The target was a JAB-like toxin 1 domain-containing protein from Chryseobacterium: MILFLYNGKELNYFHFLAVNTNKEWNYSKLFKDGIFGDTTLYLITSQHRIGDVTTHGIPENYAKNGYTWLETGHSHPFGFLMKESGYFSTNWPSGFNSSGTIKPGDGDRKTFENNKAIMPEKAWIFLPTQQNPNIIYYNDKKFWFPNQNKENVHQ

The run started from this 87-residue minibinder: MKKYYGPFGPLTEEDLDKIKNLDEDEKEKLKDELEKRYRKRLEENKDYYKDVTEEELEKFVEEFKDEHPDLVEALENYKKFLKELKQ

In silico complex, binder last:
């Protein structure tokens, strides 16, 4: 786990890792106000363990202990260059079919659903192999792309 | 069937079958093509971390490399990419 208390570049470090490795990386931003000052935590975790979902429970534990979970997302690397890790990811969150319908079972969708009381309103997936769109949002019911202009559709 | 979202979408069973049937010359051409696609991906995404200097990345990697050895590979890939951009 990589923990930043503050430096203003934490998302940039996440993107560096997501682009330059064949691993999934998780990013979480959490906030706690206090009488003696506020605390912002930035958590970057390594690839998911077998049998665990996106975060290994770390930001969940902070959220259950007085932190507000402001933002969370993870990267989906893919391609046969990932064969050494034994992992293949899709361009959309697990727990959905590519059409956007719900697929039963464990995965990103189910993890969101199980933690809905503490999750942000949405999570995101960063796609280092795409340029536009390179982000997908999701929750326990759907996934969606950011708005696209019409030039991206025709390119 | 390829995925809609890009040139590298998740590997299909068909993709794996094509790869295993390549001879050595074909495998070498594929490695060259994949390296070109990786470089293109780095170029397309460089703006996400352009505000982080190489020195800052080195310090970040040095601090966490024992827990996350993948950081060393990430930095080496990035340095190789930067040298190739200057050519």
């Amino acid at each position: 786990m990589i923990l930043f208390l503050y430096n203003g570049k934490e998302l940039n470090y996440f993107h560096f890792l997501a682009v330059n490795t064949n691993k999934e990386w998780n990013y979480s931003k959490l906030f706690k106000d206090g009488i003696f000052g506020d605390t912002t935590l930035y958590l970057i975790t390594s690839q998911h363990r077998i049998g665990d979902v996106t975060t290994h429970g770390i930001p969940e534990n902070y959220a259950k202990n007085g932190y507000t979970w402001l933002e969370t997302g993870h990267s989906h690397p893919f391609g046969f260059l990932m064969k050494e890790s034994g992992y293949f990811s899709t361009n959309w969150p697990s727990g959905f079919n590519s059409s956007g319908t719900i697929k039963p079972g464990d995965g990103d969708r189910k993890t969101f659903e199980n933690n809905k009381a503490i999750m942000p309103e949405k999570a995101w997936i960063f796609l280092p192999t795409q340029q536009n769109p390179n982000i997908i949002y999701y929750n326990d019911k759907k996934f969606w792309f950011p708005n696209q202009n019409k030039e991206n559709v025709h390119q | 069937m390829k995925k809609y979202y890009g040139p590298f979408g998740p590997l299909t069973e068909e993709d794996l079958d094509k790869i295993k049937n390549l001879d050595e010359d074909e495998k070498e051409k594929l490695k060259d093509e994949l390296e070109k696609r990786y470089r293109k991906r780095l170029e397309e995404n460089k703006d996400y971390y352009k505000d982080v200097t190489e020195e800052e990345l080195e310090k970040f990697v040095e601090e966490f490399k024992d827990e996350h050895p993948d950081l060393v590979e990430a930095l080496e890939n990035y340095k190789k990419f930067l040298k190739e951009l200057k050519q």

The site centred on the target helix carrying Tyr13, Phe16 and Val19, flanked by strand residues Ile2 and Phe4 and the loop around Pro128. The binder covered it mainly with its second, third and fourth helices. All structures and binding outcomes here were computed, not measured.

## Round 1: Y5M

Predicted binding of the Y5M variant was on par with the running best, still the starting design. Neither side chain at this binder loop position held a steady contact. The pose shifted and binder Leu16 reached target Phe88, but the mutation was not kept.

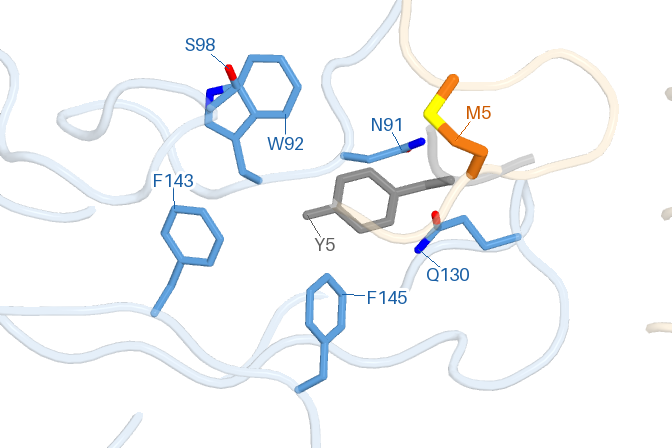
Y5M near target Asn91, Trp92 and Phe145, with the old side chain gray, the new one orange and target residues blue. Only one of the repeated predictions is pictured each time, with dashes for its possible hydrogen bonds; the description keeps to bonds found in a majority of the models.

## Round 2: L11F

According to the model, L11F left binding about the same. The binder's loop leucine had rested against target Gly79 and Phe80. The variant could not be placed confidently, so the ring's contacts remained uncertain, and leucine stayed.

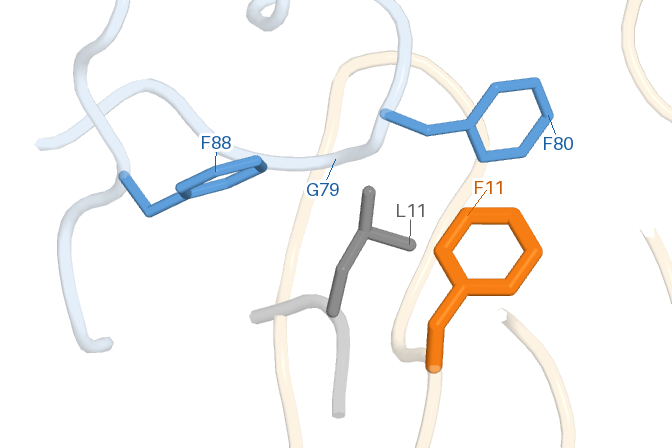
L11F, overlaid on the earlier pose, with target Gly79, Phe80 and Phe88.

## Round 3: P7D and N45L

Computed binding after P7D and N45L was better, and both were carried forward. Binder loop position 7 had no steady contact before or after. In helix 2, Asn45 had touched target Val19 and hydrogen-bonded to the Pro128 backbone; leucine gave up that bond and packed against Val19, Phe78 and Pro128. In the shifted pose, binder Arg41 bonded to the target backbone at Pro128 and Gln130. Leucine plausibly suited this nonpolar patch, though neither mutation was tested alone.

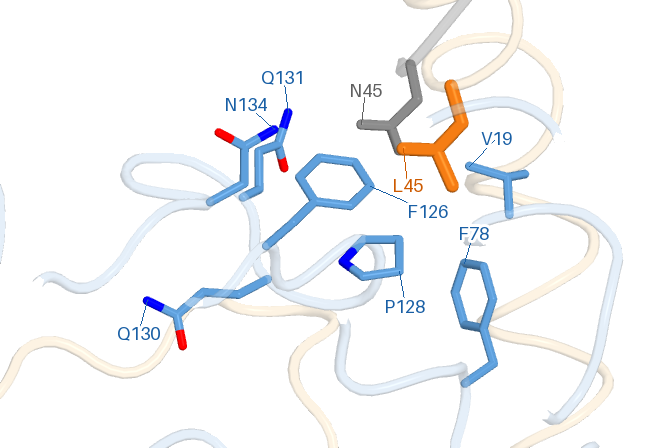
N45L among target Val19, Phe78 and Pro128.

## Round 4: L30E

When modelled, L30E appeared to impair binding and was dropped. Neither residue at this helix 2 position touched the target steadily. The pose moved and binder His68 lost its bond to the target Met1 backbone, suggesting an indirect effect.

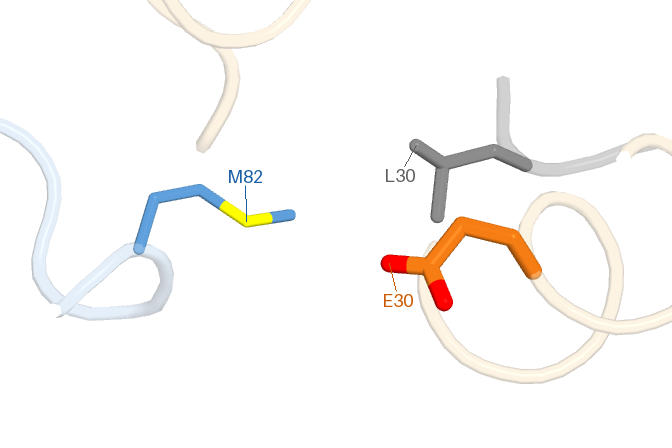
L30E near target Met82, with the old binder overlaid on the new pose.

## Round 5: F64Y

In the F64Y variant, predicted recognition of the target was far better, making it the running best. Phe64, in binder helix 3, had only grazed target Leu3, and tyrosine grazed Leu3 and Phe4. Elsewhere, binder Phe8, Glu13 and Leu34 gained contacts while Arg41 and Leu45 left target Phe78. The added hydroxyl could offer a hydrogen bond to the neighbouring target strand, but these light local contacts did not explain so large a gain.

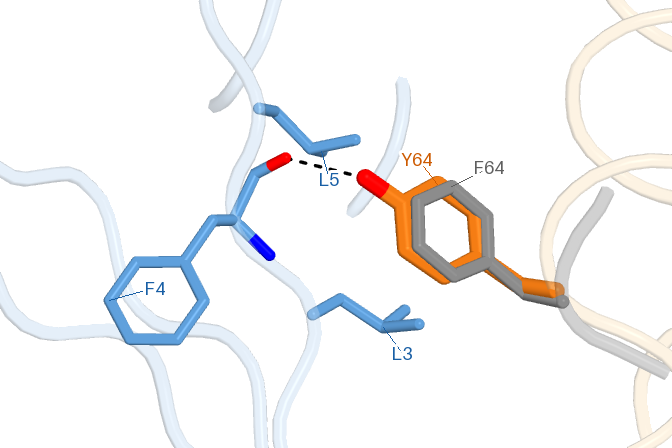
F64Y beside target Leu3, Phe4 and Leu5.

## Round 6: P10L

The P10L variant was predicted to bind more weakly than the running best. The binder's loop proline had brushed target Ser89, Asn91 and Trp92, whereas leucine packed against Asn91, Gln130 and Phe145. However, the pose shifted, separating binder Glu13 from target Asn97 and binder Leu34 from target Phe78. Proline, which stayed, may have mattered for holding the loop's shape.

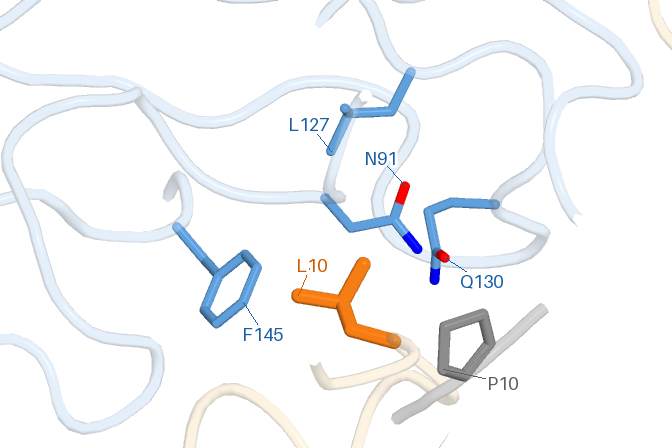
P10L with target Asn91, Gln130 and Phe145, the old binder overlaid on the new pose.

## Round 7: E73D

The model indicated that E73D decreased binding, so it was discarded. Glu73, in binder helix 4, had skimmed target Asn22 and Lys23; aspartate skimmed only Asn20. The shorter acid perhaps reached the lysine's positive charge less well. Binder Phe60 also lost touch with target Leu17.

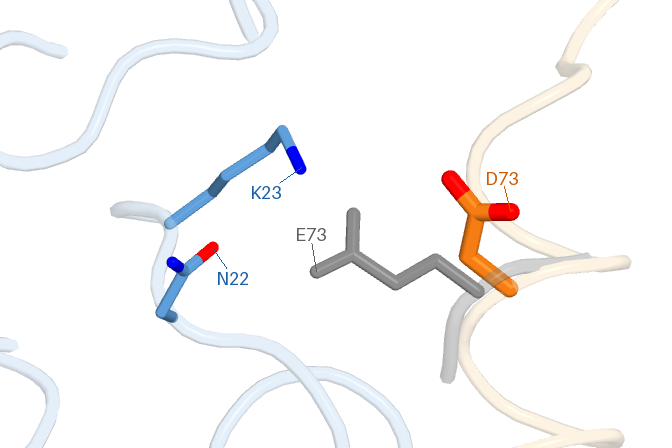
E73D near target Asn22 and Lys23.

## Round 8: F8Y and H68N

Predicted binding after F8Y and H68N was worse, and neither was kept. Both lay in binder loops. Phe8 had packed against target Phe78 and Thr129, but the more polar tyrosine merely grazed Asn132 in a shifted pose. Asn68 retained the histidine's contact with target Met1 and added a hydrogen bond to target His48. The lost ring packing could have been the cost, but the two effects could not be separated.

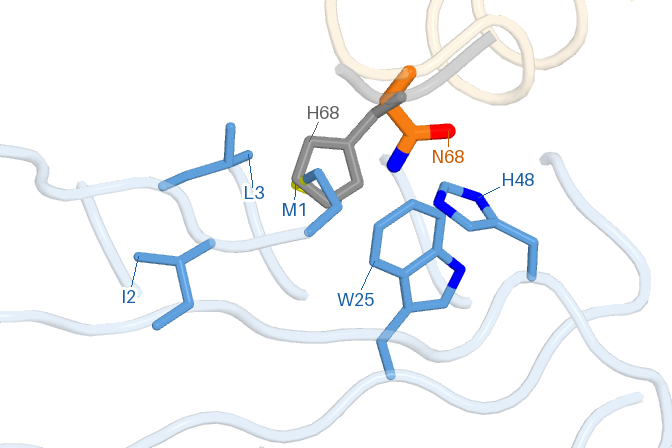
H68N with target Met1, Trp25 and His48.

## Round 9: L45I

In the model, L45I appeared to impair binding severely, and leucine stayed. It had packed against target Val19 and Pro128, whereas isoleucine scarcely reached Val19. The pose shifted and binder Arg41 lost its bond to the target Gln130 backbone. Branching closer to the helix backbone probably gave the wrong shape for this patch.

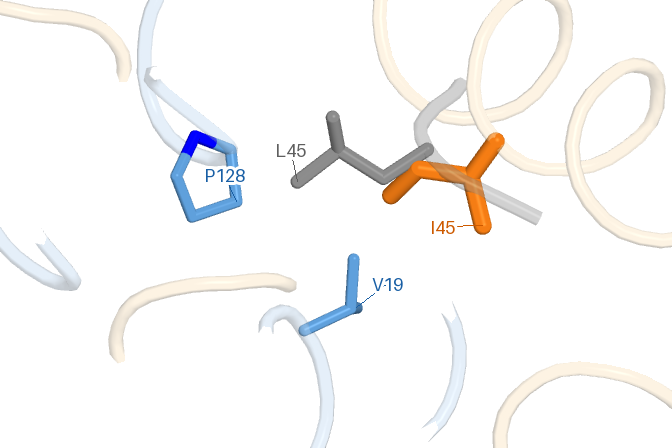
L45I beside target Val19 and Pro128.

## Round 10: L45A

With L45A, computed recognition was poorer than for the running best. Alanine kept the contact with target Val19 but lost Pro128, and the binder shifted. A methyl group was presumably too short to span both, and the mutation was dropped.

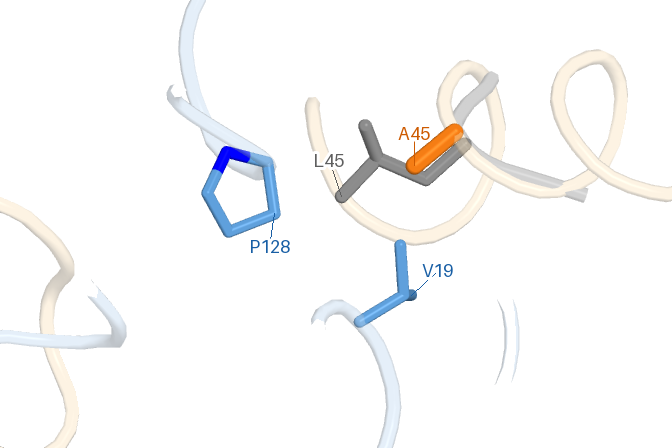
L45A beside target Val19 and Pro128.

## Round 11: D70N

The D70N variant was predicted to bind far more weakly and was set aside. Asp70, in binder helix 4, had lain against target Lys23 and Trp25. Asparagine kept Trp25 and hydrogen-bonded to target His48, but left Lys23. As the two side chains are similar in size, the lost negative charge beside the lysine was the likely cause.

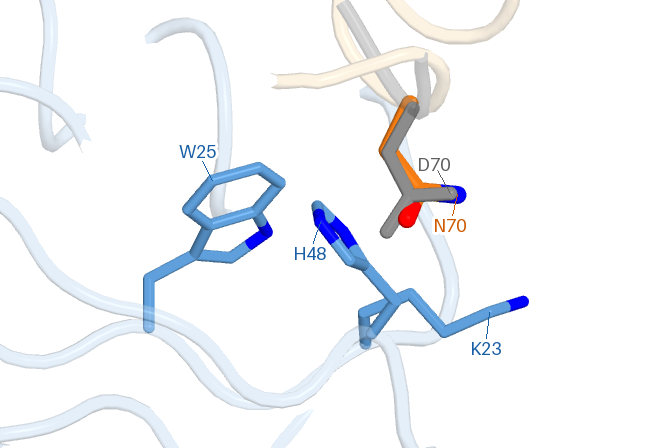
D70N with target Lys23, Trp25 and His48.

## Round 12: E43I

According to the model, E43I increased binding, and it joined the running best. Neither residue at this helix 2 position made a steady target contact, so the contacts did not explain the gain.

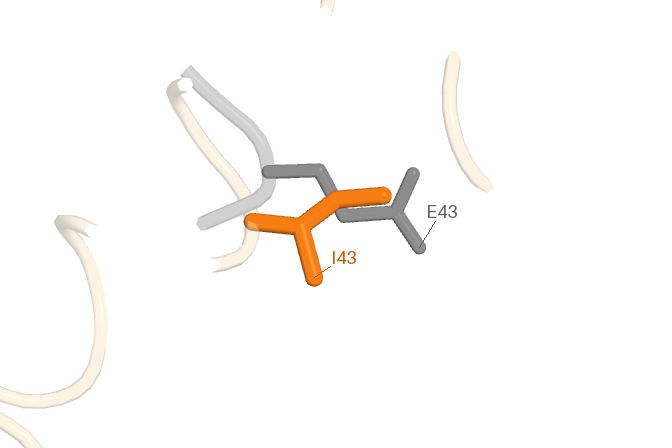
E43I, with no target residue close enough to be drawn.

## Round 13: E44I

Modelled binding after E44I was far worse, so glutamate stayed. This helix 2 residue had only brushed target Gln131, and isoleucine made no steady contact. The pose shifted, breaking binder Tyr4's contact with target Pro133, binder Pro10's with target Phe88, and binder Glu13's hydrogen bond to target Ser98. The glutamate may have helped position the binder indirectly.

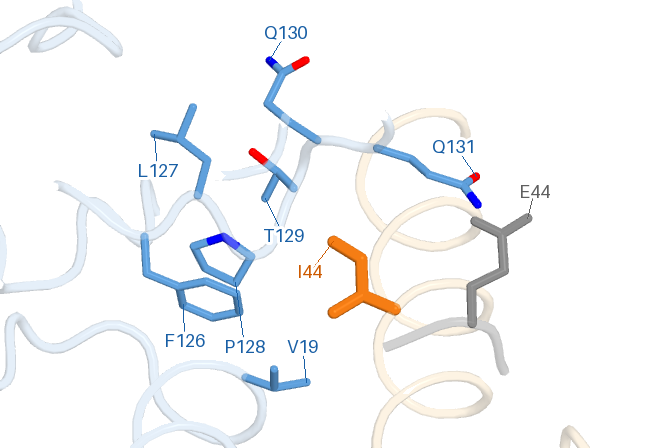
E44I near the target stretch from Phe126 to Gln131.

## Round 14: L45W

Modelling L45W suggested greatly impaired binding, and it was rejected. Tryptophan retained leucine's packing against target Val19 and Pro128 and added a bond to the Pro128 backbone. But binder Arg41 lost its bonds to the target backbone at Pro128 and Gln130, so the bulky ring probably displaced a more valuable interaction.

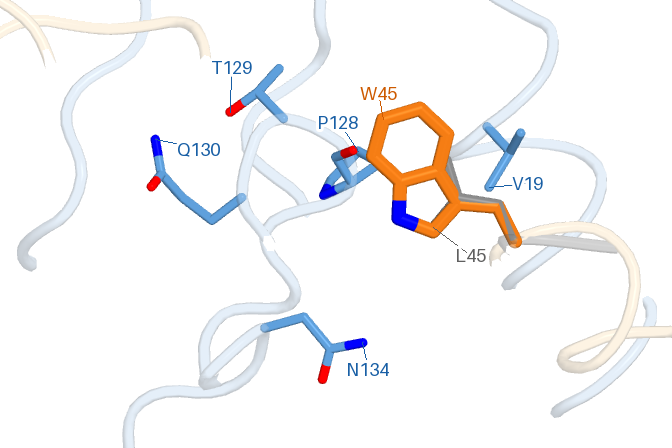
L45W with target Val19, Pro128 and Gln130.

## Round 15: V52I

In the V52I variant, predicted recognition was essentially intact. The binder's loop valine had packed against target Lys9, Asn12 and Tyr13, and isoleucine kept the latter two. The extra carbon brought no evident benefit, and valine stayed.

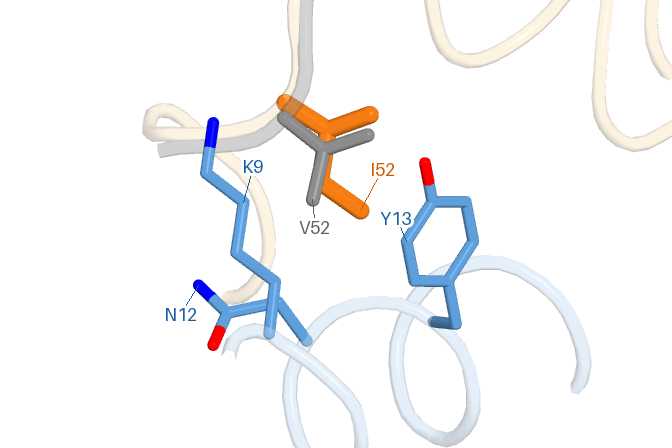
V52I with target Lys9, Asn12 and Tyr13.

## The final design

The best design carried P7D, E43I, N45L and F64Y, and was predicted to bind far better than the start: MKKYYGDFGPLTEEDLDKIKNLDEDEKEKLKDELEKRYRKRLIELKDYYKDVTEEELEKFVEEYKDEHPDLVEALENYKKFLKELKQ

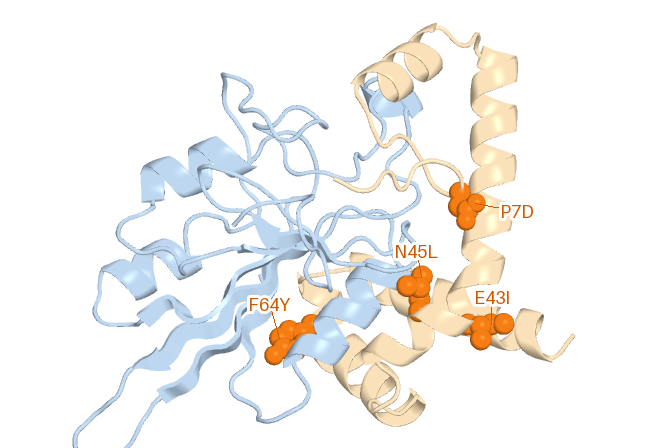
The final complex, with the target pale blue, the binder pale orange and mutated side chains as orange spheres.

In this confidently modelled interface, binder Tyr49, Leu57, Phe60 and Tyr78 covered the nonpolar face of the target helix, while binder Tyr48 lay against target His15 and Phe126. None of these was varied.

The predictions favored leucine at binder position 45, spanning target Val19 and Pro128 while leaving binder Arg41 free to bond to that loop's backbone; isoleucine, alanine and tryptophan all fared worse. They favored tyrosine at 64, which hydrogen-bonded to the target Leu3 backbone in the final model, and acids near target Lys23, with aspartate at 70 and the longer glutamate at 73. They also favored isoleucine at 43 and keeping Pro10, Leu30 and Glu44, despite these residues' limited direct contact when tested. Above all, they argued against judging a mutation by one new contact, since several variants gained a hydrogen bond yet lost predicted binding.